User: The target is a Bet v I/Major latex protein domain-containing protein.

Target sequence: MSLVGKISTEIGVHATAAKWFNLFATKLHHVQNLTDRVHGTKLHHGEDWHHNESIKHWTYTIDGKVTTCQERIESVDEANKTIIYKLFNGDIDQQFKHFKLIFQAIEKNDGGAIIKWTIEYEKVADEVDPPYGYIEYVHKCTRDIDAHLLKA

Starting binder: PRERKPLYRIDLERDRGGRSARAHITRRRGDSDDYARLLELAPRLLALFDEDGDPSAPFFATIYVEEEED

Modelled complex:
């Protein structure tokens, strides 16, 4: 039996795919101000938040518990509005040996967008639950961020 | 790597008129142990439909829980 799994969610939102992608591709540090589930982020290593060698430190809440990780961008595909993040080094290591978070903003013809989050993970042990708490977390963040993007 | 069909699908959608939302869990290929955990997740996702306070348009969501690829 494999410790490896995948969960994805597609969320219908009001702001455009371009606005969503622009936030994550060029203004990632603003996310800490947009949702109450994110408590802070700092540029841990490097000088540019959006360079794939830059390491960010994040503090956030999962299942009511303050949690930490470091994050770096693994790839950016502008044509498909897709960004792949690798999450590591922090409280997240207690549950997951590998954790990849994939963001995609998908345009809708009738306005708004579909925001797709995919988590590809490897658990540290069989008894560890899949990252259901992170699914709830991205749903809350997505709702909060979309509300903010609509006011801009 | 070849993907299998999802073990479970969770659909979140608003009722007619947008006054309330429901979650539906469809077991496609999953076992009953994972179902119990998903029954705990769905109400938390539903609560988010009411908490954000922006009723201008309904959110919908589809969650796919997938089997290991090995």
């Amino acid at each position: 039996m494999s410790l490896v799994g995948k969960i994805s969610t597609e969320i219908g939102v009001h702001a455009t795919a371009a606005k969503w992608f622009n936030l994550f591709a060029t203004k990632l540090h603003h996310v800490q101000n947009l949702t109450d589930r994110v408590h802070g982020t700092k540029l841990h290593h490097g000088e540019d938040w959006h360079h794939n060698e830059s390491i960010k430190h994040w503090t956030y809440t999962i299942d009511g518990k303050v949690t930490t990780c470091q994050e770096r961008i693994e790839s950016v595909d502008e044509a498909n509005k897709t960004i792949i993040y690798k999450l590591f080094n922090g409280d997240i290591d207690q549950q997951f040996k590998h954790f990849k978070l994939i963001f995609q903003a998908i345009e809708k013809n009738d306005g708004g967008a579909i925001i797709k989050w995919t988590i590809e993970y490897e658990k540290v042990a069989d008894e560890v639950d899949p990252p259901y708490g992170y699914i709830e977390y991205v749903h809350k963040c997505t709702r909060d961020i979309d509300a903010h993007l609509l006011k801009a | 790597p070849r993907e299998r069909k999802p073990l479970y699908r969770i659909d979140l959608e608003r009722d007619r008129g947008g006054r309330s939302a429901r979650a539906h869990i469809t077991r496609r290929r999953g076992d009953s142990d994972d179902y119990a955990r998903l029954l705990e997740l769905a109400p938390r996702l539903l609560a988010l439909f009411d908490e954000d306070g922006d009723p201008s348009a309904p959110f919908f969501a589809t969650i796919y829980v997938e089997e290991e690829e090995d």

All structures and binding effects here are computed predictions, not experimental measurements.

Compare the binder's F59E, A61S, T62S mutant with the starting design: which is predicted to bind more tightly?

Reply: Neither; they look equivalent. On the binder's third strand, E59 trades packing on the target's G12 and V13 for a salt bridge to K108 and hydrogen bonds to G12 and H14. S61 exchanges packing on the target's I11 for hydrogen bonds to T9 and H139, while S62 keeps the backbone pairing with E10. Gains and losses may cancel, and the starting design remains the parent.

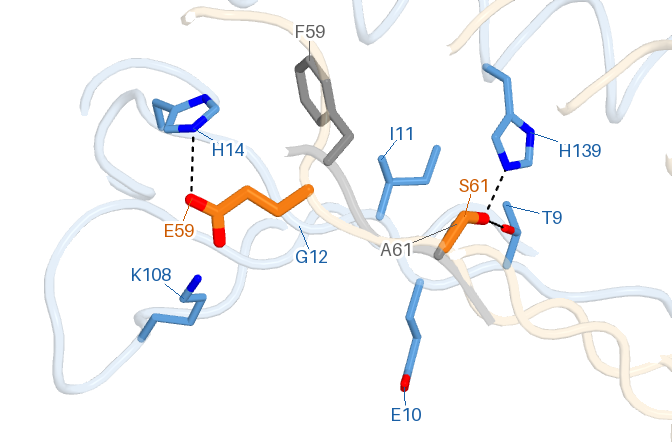
F59E and A61S near the target's T9, G12, H14, K108 and H139, with old side chains gray, new ones orange and target residues blue. Only one of the repeated predictions is pictured each time, with dashes for its possible hydrogen bonds; the description keeps to bonds found in a majority of the models.

User: Is predicted binding gained or reduced with I63V?

Reply: Neither; it's essentially unchanged. This third-strand residue loses a carbon and shifts its packing from the target's T9 to I135. Either branched, nonpolar side chain seems to fit, and the parent stays.

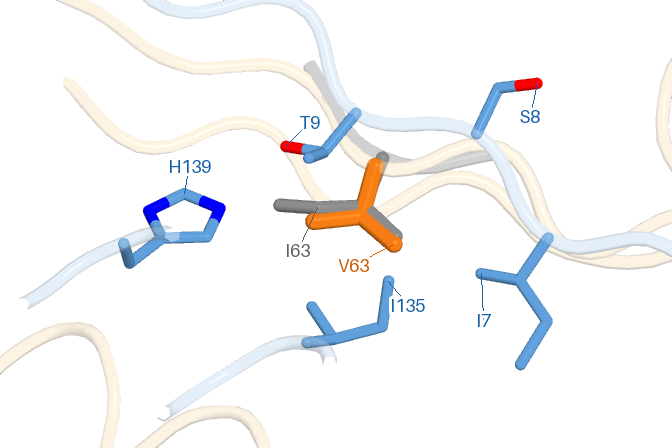
I63V beside the target's T9 and I135.

User: Is the L38M, L48E, F49V mutant expected to bind less well than the parent?

Reply: Yes, less well, and the model cannot place it reliably. In the parent, helix residue L38 rests on the target's Y132, loop residue L48 lies against H139 and K140, and F49 only grazes R143. Without a trustworthy pose, the contacts cannot explain the loss. The mutations are dropped.

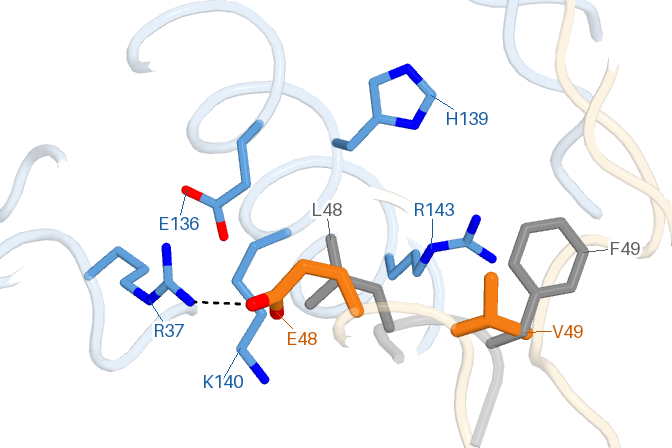
L48E and F49V near the target's H139, K140 and R143.

User: Does D34A do anything to predicted binding at all?

Reply: Not really, it's neutral. Both aspartate and alanine merely brush the target's Y132 from the binder's helix, so the charge appears dispensable. The parent is unchanged.

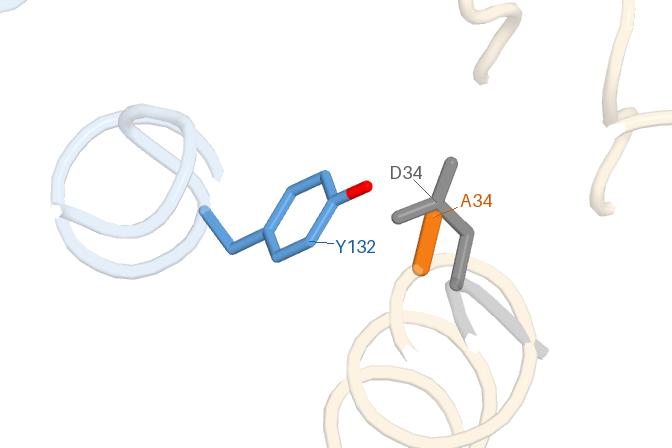
D34A near the target's Y132.

User: Would A61S alone help or hurt the modelled interaction?

Reply: Help. Alanine packs on the target's I11, whereas serine hydrogen-bonds to T9 on a target strand and H139 on a target helix. A small hydroxyl probably suits this spot because it reaches both polar partners with little added bulk. This mutant becomes the parent.

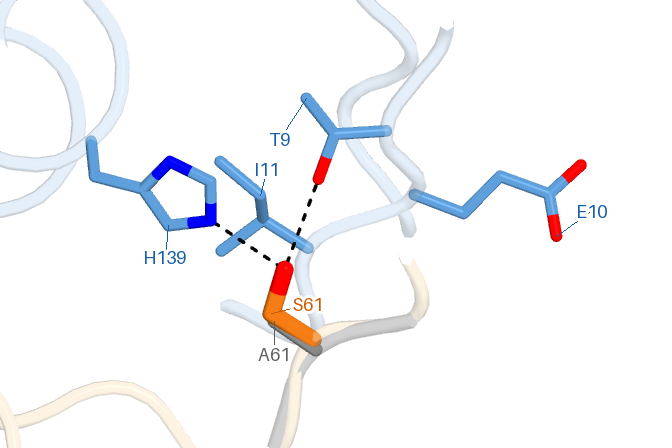
A61S among the target's T9, I11 and H139.

User: Would L45F, A57M, E66Q hurt the binder's predicted grip?

Reply: Yes, it would weaken binding greatly. The bulkier helix residue F45 packs on the target's I135 and E136, leaving H139. In the loop, M57 rests on the target's H14 but loses the backbone hydrogen bond to it, and uncharged Q66 gives up the strand's salt bridge to K6. The binder's E51 and D54 also lose their salt bridges to the target's R143. Lost charge pairing may contribute, and the parent stays.

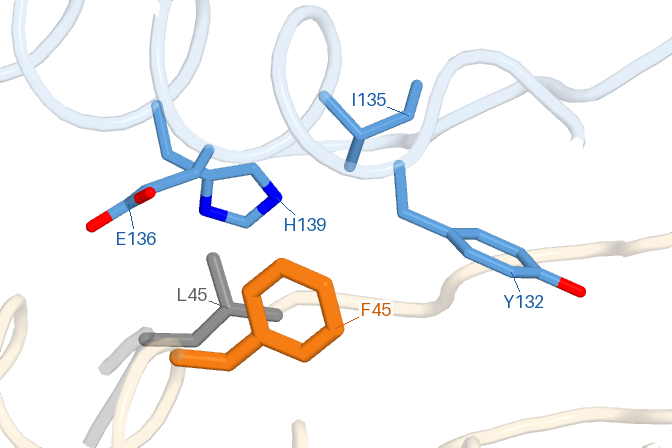
L45F beside the target's I135, E136 and H139.

User: Compare R4W, L41N, L48Q with the parent: which is predicted to bind more tightly?

Reply: The mutant. R4, on the binder's first strand, has no lasting contact, but tryptophan spreads its broad ring over the target's V4, G5, K6 and E120. N41 keeps the helix's packing on the target's Y132 and adds a hydrogen bond to D129. Q48 still lies against the target's H139 and K140, while its amide suits the charged surroundings, hydrogen-bonding to E136 and R143. No one mutation can take the credit, and all three enter the parent.

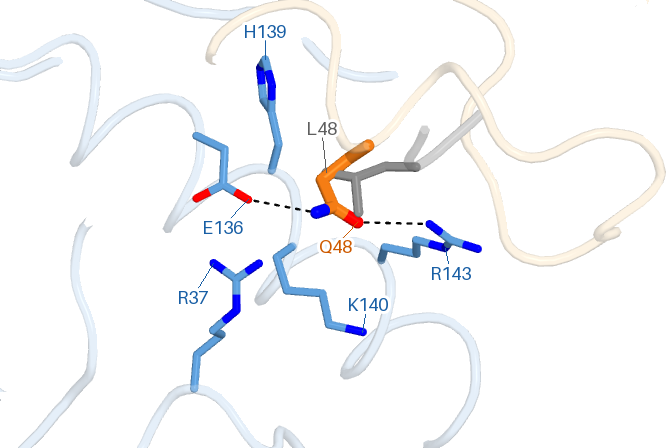
L48Q among the target's E136, H139, K140 and R143.

User: Is predicted binding gained or reduced with L38N, A47T, E68P?

Reply: Sharply reduced. On the helix, N38 loses leucine's packing on the target's Y132, and T47 loses alanine's faint contact with E136. At the third strand's end, proline has no backbone NH to donate, and the hydrogen bond to the target's V4 disappears. Both lost packing and lost pairing could matter, and none of this is kept.

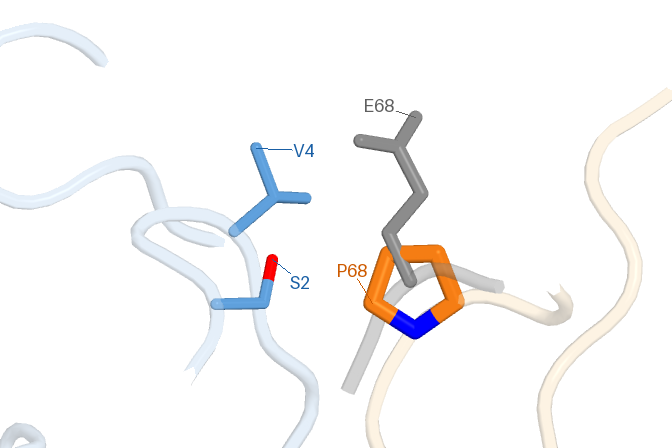
E68P beside the target's S2 and V4.

User: Is L12W, L45G, E68A expected to bind less well than the parent?

Reply: Yes, far less well. G45 has no side chain to replace leucine's packing on the target's Y132 and I135, and glycine tends to destabilize helices. W12 loses the first strand's marginal contact with the target's H139, while A68 preserves both pairing and packing with V4. That makes G45 the likeliest cause, though it is not isolated. The parent stands.

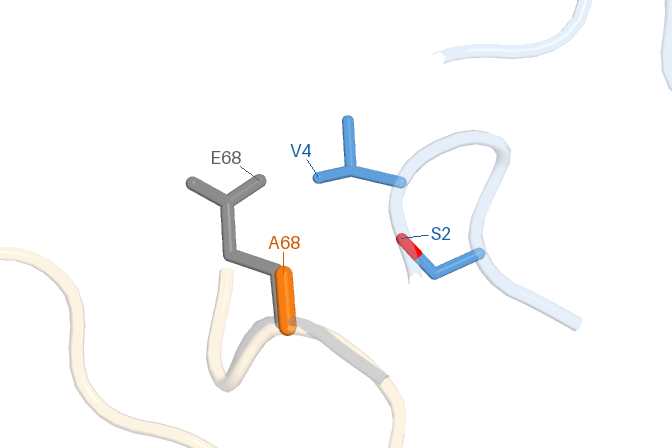
E68A next to the target's S2 and V4.

User: Does R44H, Q48W, D54Q do anything to predicted binding?

Reply: Yes, it weakens it severely. H44, shorter than arginine and mostly uncharged, loses the helix's salt bridge to the target's D63. W48 packs on the target's H139 but forfeits the hydrogen bonds to E136 and R143, and Q54 loses the loop's salt bridge to R143. Each removes a polar link to a charged patch, which plausibly explains the drop. The parent is retained.

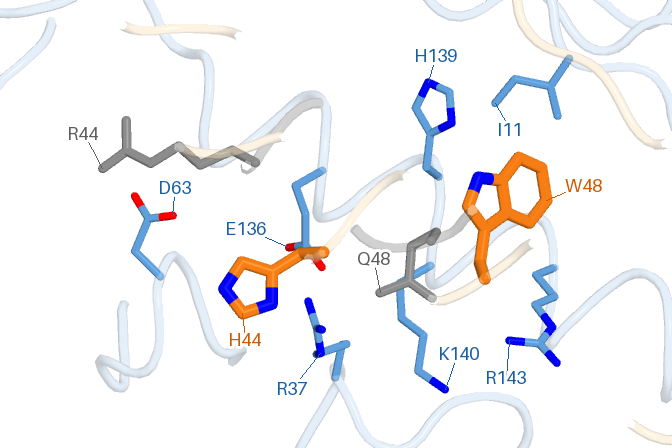
Q48W and R44H near the target's D63, E136, H139 and R143.

User: Would W4K, P58Y, F60Y help or hurt the modelled interaction?

Reply: Hurt, badly, and no dependable pose emerges. In the parent, W4 covers the target's V4 to K6 and E120, loop residue P58 rests on R143, and F60 packs on G12 and I114. Losing the tryptophan ring could be costly, but there are no reliable new contacts to judge by. These mutations are discarded.

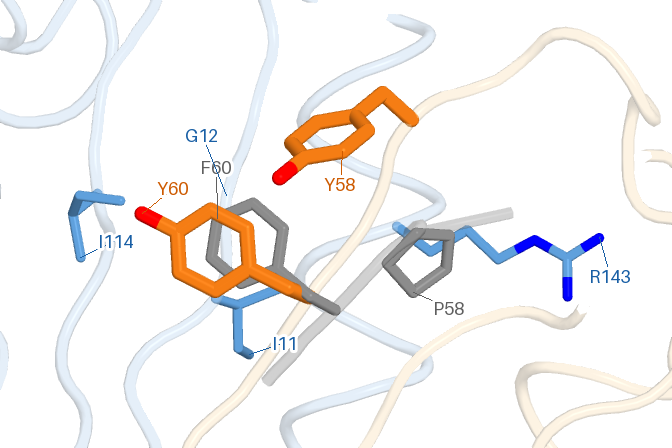
P58Y and F60Y laid onto the parent's pose, near the target's G12, I114 and R143.

User: Would E40R, F60E, T62S hurt the binder's predicted grip?

Reply: No, binding should hold steady. E40 has no stable contact, whereas R40 reaches from the helix to form a salt bridge with the target's D129. E60 gives up the ring's packing on the target's G12 and I114, and S62 maintains the pairing with E10. New charge pairs, including the binder's E51 with the target's R37 and K140, may offset the lost packing. The parent stays.

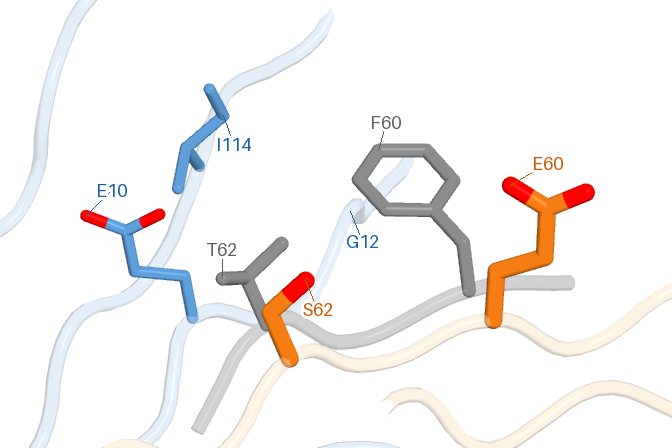
T62S and F60E by the target's E10, G12 and I114.

User: Compare L45V, S56D, E67R with the parent: which is predicted to bind more tightly?

Reply: Neither; they look alike. V45 still packs on the target's Y132, though no longer on I135. D56 loses the loop serine's hydrogen bond to the target's R143, and R67 moves the strand's packing from S2 to M1. A smaller nonpolar residue at 45 seems tolerable in this combination, but the parent is not replaced.

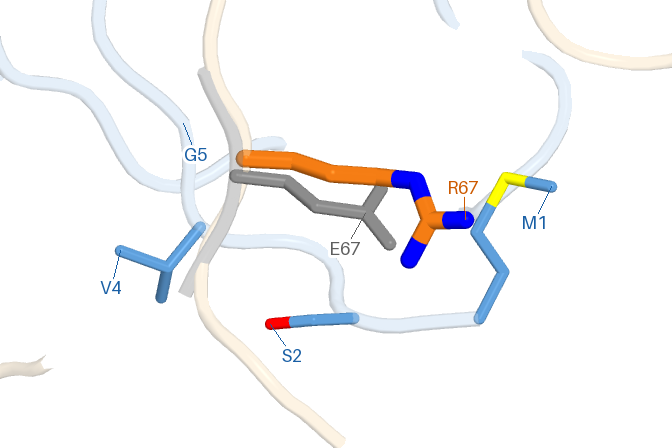
E67R near the target's M1 and S2.

User: Is predicted binding gained or reduced with L38F, T62Y, I63V?

Reply: Gained. F38 keeps the packing on the target's Y132, now with one aromatic residue against another. Y62 retains the backbone pairing with the target's E10, packs against that residue too, and adds a backbone hydrogen bond to T9. V63 makes only glancing contacts. Since I63V alone is neutral in an earlier parent, the aromatics are the likelier contributors. All three are carried forward.

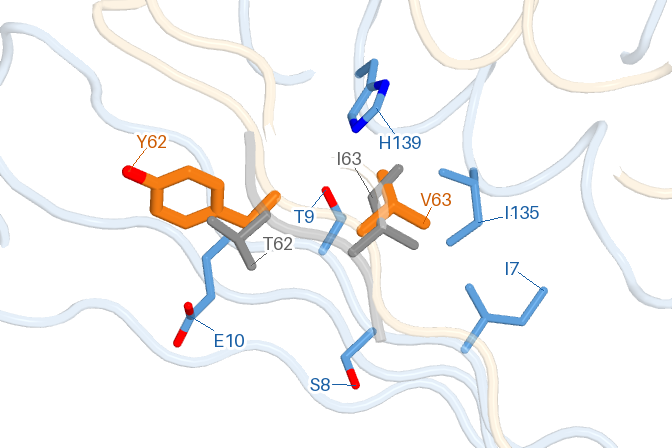
I63V and T62Y by the target's T9, E10 and I135.

User: Is A57R, Y62S, E68P expected to bind less well than the parent?

Reply: Yes, less well. R57 keeps the backbone bond to the target's H14 but brings a positive charge close to R143. S62 replaces ring packing on the target's E10 with a hydrogen bond, and P68 breaks the pairing with V4. Any of these could contribute, and the parent stays.

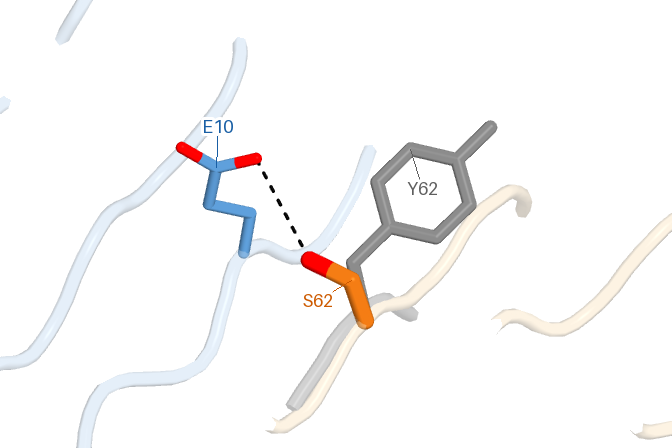
Y62S beside the target's E10.

User: Does E3R, R37K, Y62S do anything to predicted binding?

Reply: Yes, it weakens it. The binder's loop position 3 has no steady contact either way. On its helix, K37 touches the target's D129 without arginine's salt bridge. S62 again keeps the backbone bonds but loses packing on the target's E10. Two setbacks with Y62S suggest the ring is useful, although neither isolates it. The parent is kept.

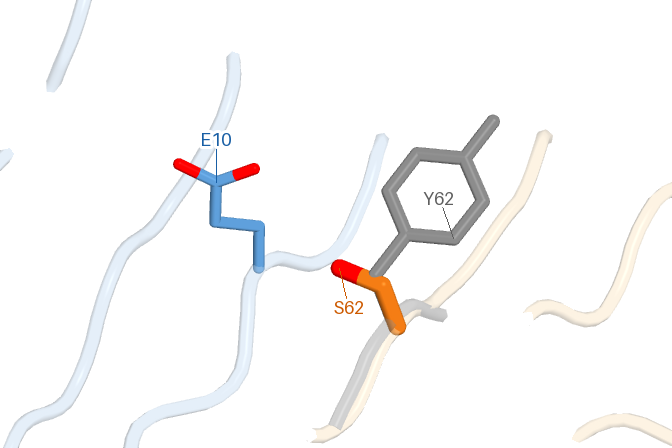
Y62S next to the target's E10.

User: Would F38Y, D54Q, A57P help or hurt the modelled interaction?

Reply: Hurt, by a wide margin, with the pose left uncertain. In the parent, F38 packs on the target's Y132, D54 pairs with R143, and A57's backbone bonds to H14. Glutamine removes a charge and proline constrains the loop, but the actual cause is unresolved. The parent stands.

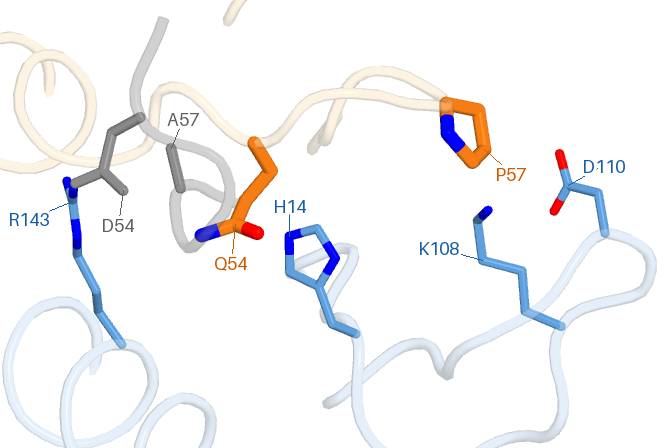
A57P and D54Q laid onto the parent's pose, near the target's H14 and R143.

User: Would R2K, F38Q, R44S hurt the binder's predicted grip?

Reply: Yes, it would weaken binding greatly. K2, like arginine, only skims the target's V4 from its loop. Q38 still packs on the target's Y132 and adds a hydrogen bond, but short, uncharged S44 loses both the salt bridge to D63 and packing on Y132. As with R44H, losing that arginine is a plausible cause. The parent stays.

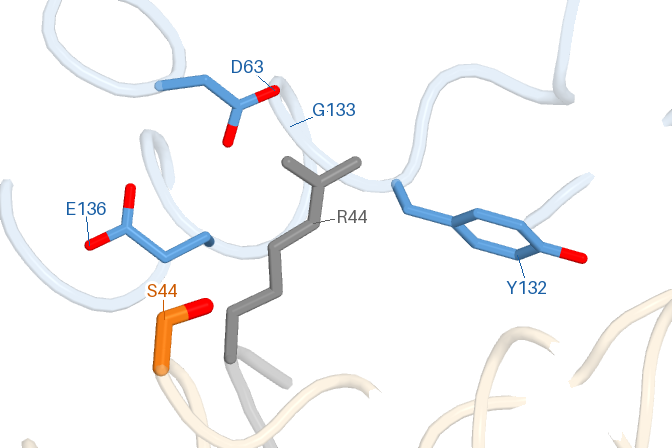
R44S near the target's D63, Y132 and E136.

User: Which design is best overall, and what does this target want from a binder?

Reply: The best carries R4W, L38F, L41N, L48Q, A61S, T62Y and I63V. It is predicted to bind far better than the starting design, with a confidently modelled interface.

Final binder: PREWKPLYRIDLERDRGGRSARAHITRRRGDSDDYARFLENAPRLLAQFDEDGDPSAPFFSYVYVEEEED

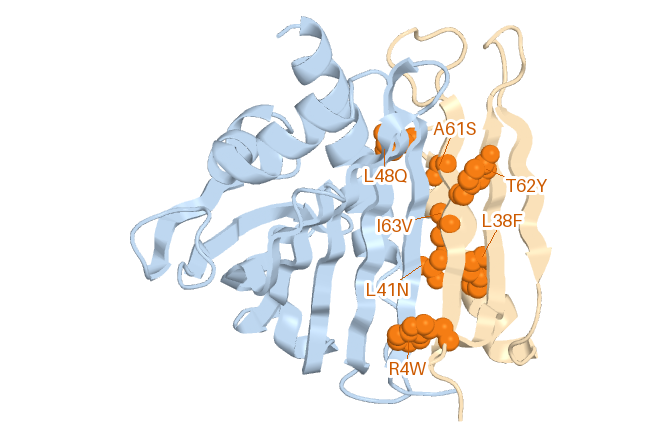
The final complex, with the target pale blue, the binder pale orange and side chains that differ from the start as orange spheres.

The predictions favor a binder strand, residues 59 to 68, paired backbone to backbone with the target's V4 to G12. Along it they favor a small hydroxyl at 61 for the target's H139, the only gain traced to a single mutation, tyrosine at 62 against E10, and glutamate at 66 opposite K6. Nearby, tryptophan at 4 covers the target's V4 to K6.

On the binder's helix, they favor phenylalanine or leucine at 38 and a branched aliphatic residue at 45 around the target's Y132, with arginines at 37 and 44 facing D129 and D63. In the loop, glutamine at 48 suits the target's H139, K140 and R143, and aspartate at 54 pairs with R143.

They disfavor proline at 68, glycine or phenylalanine at 45, polar replacements at 38, and removing the charge at 44 or 54. These warnings all come from combined mutations, so each position's share remains uncertain.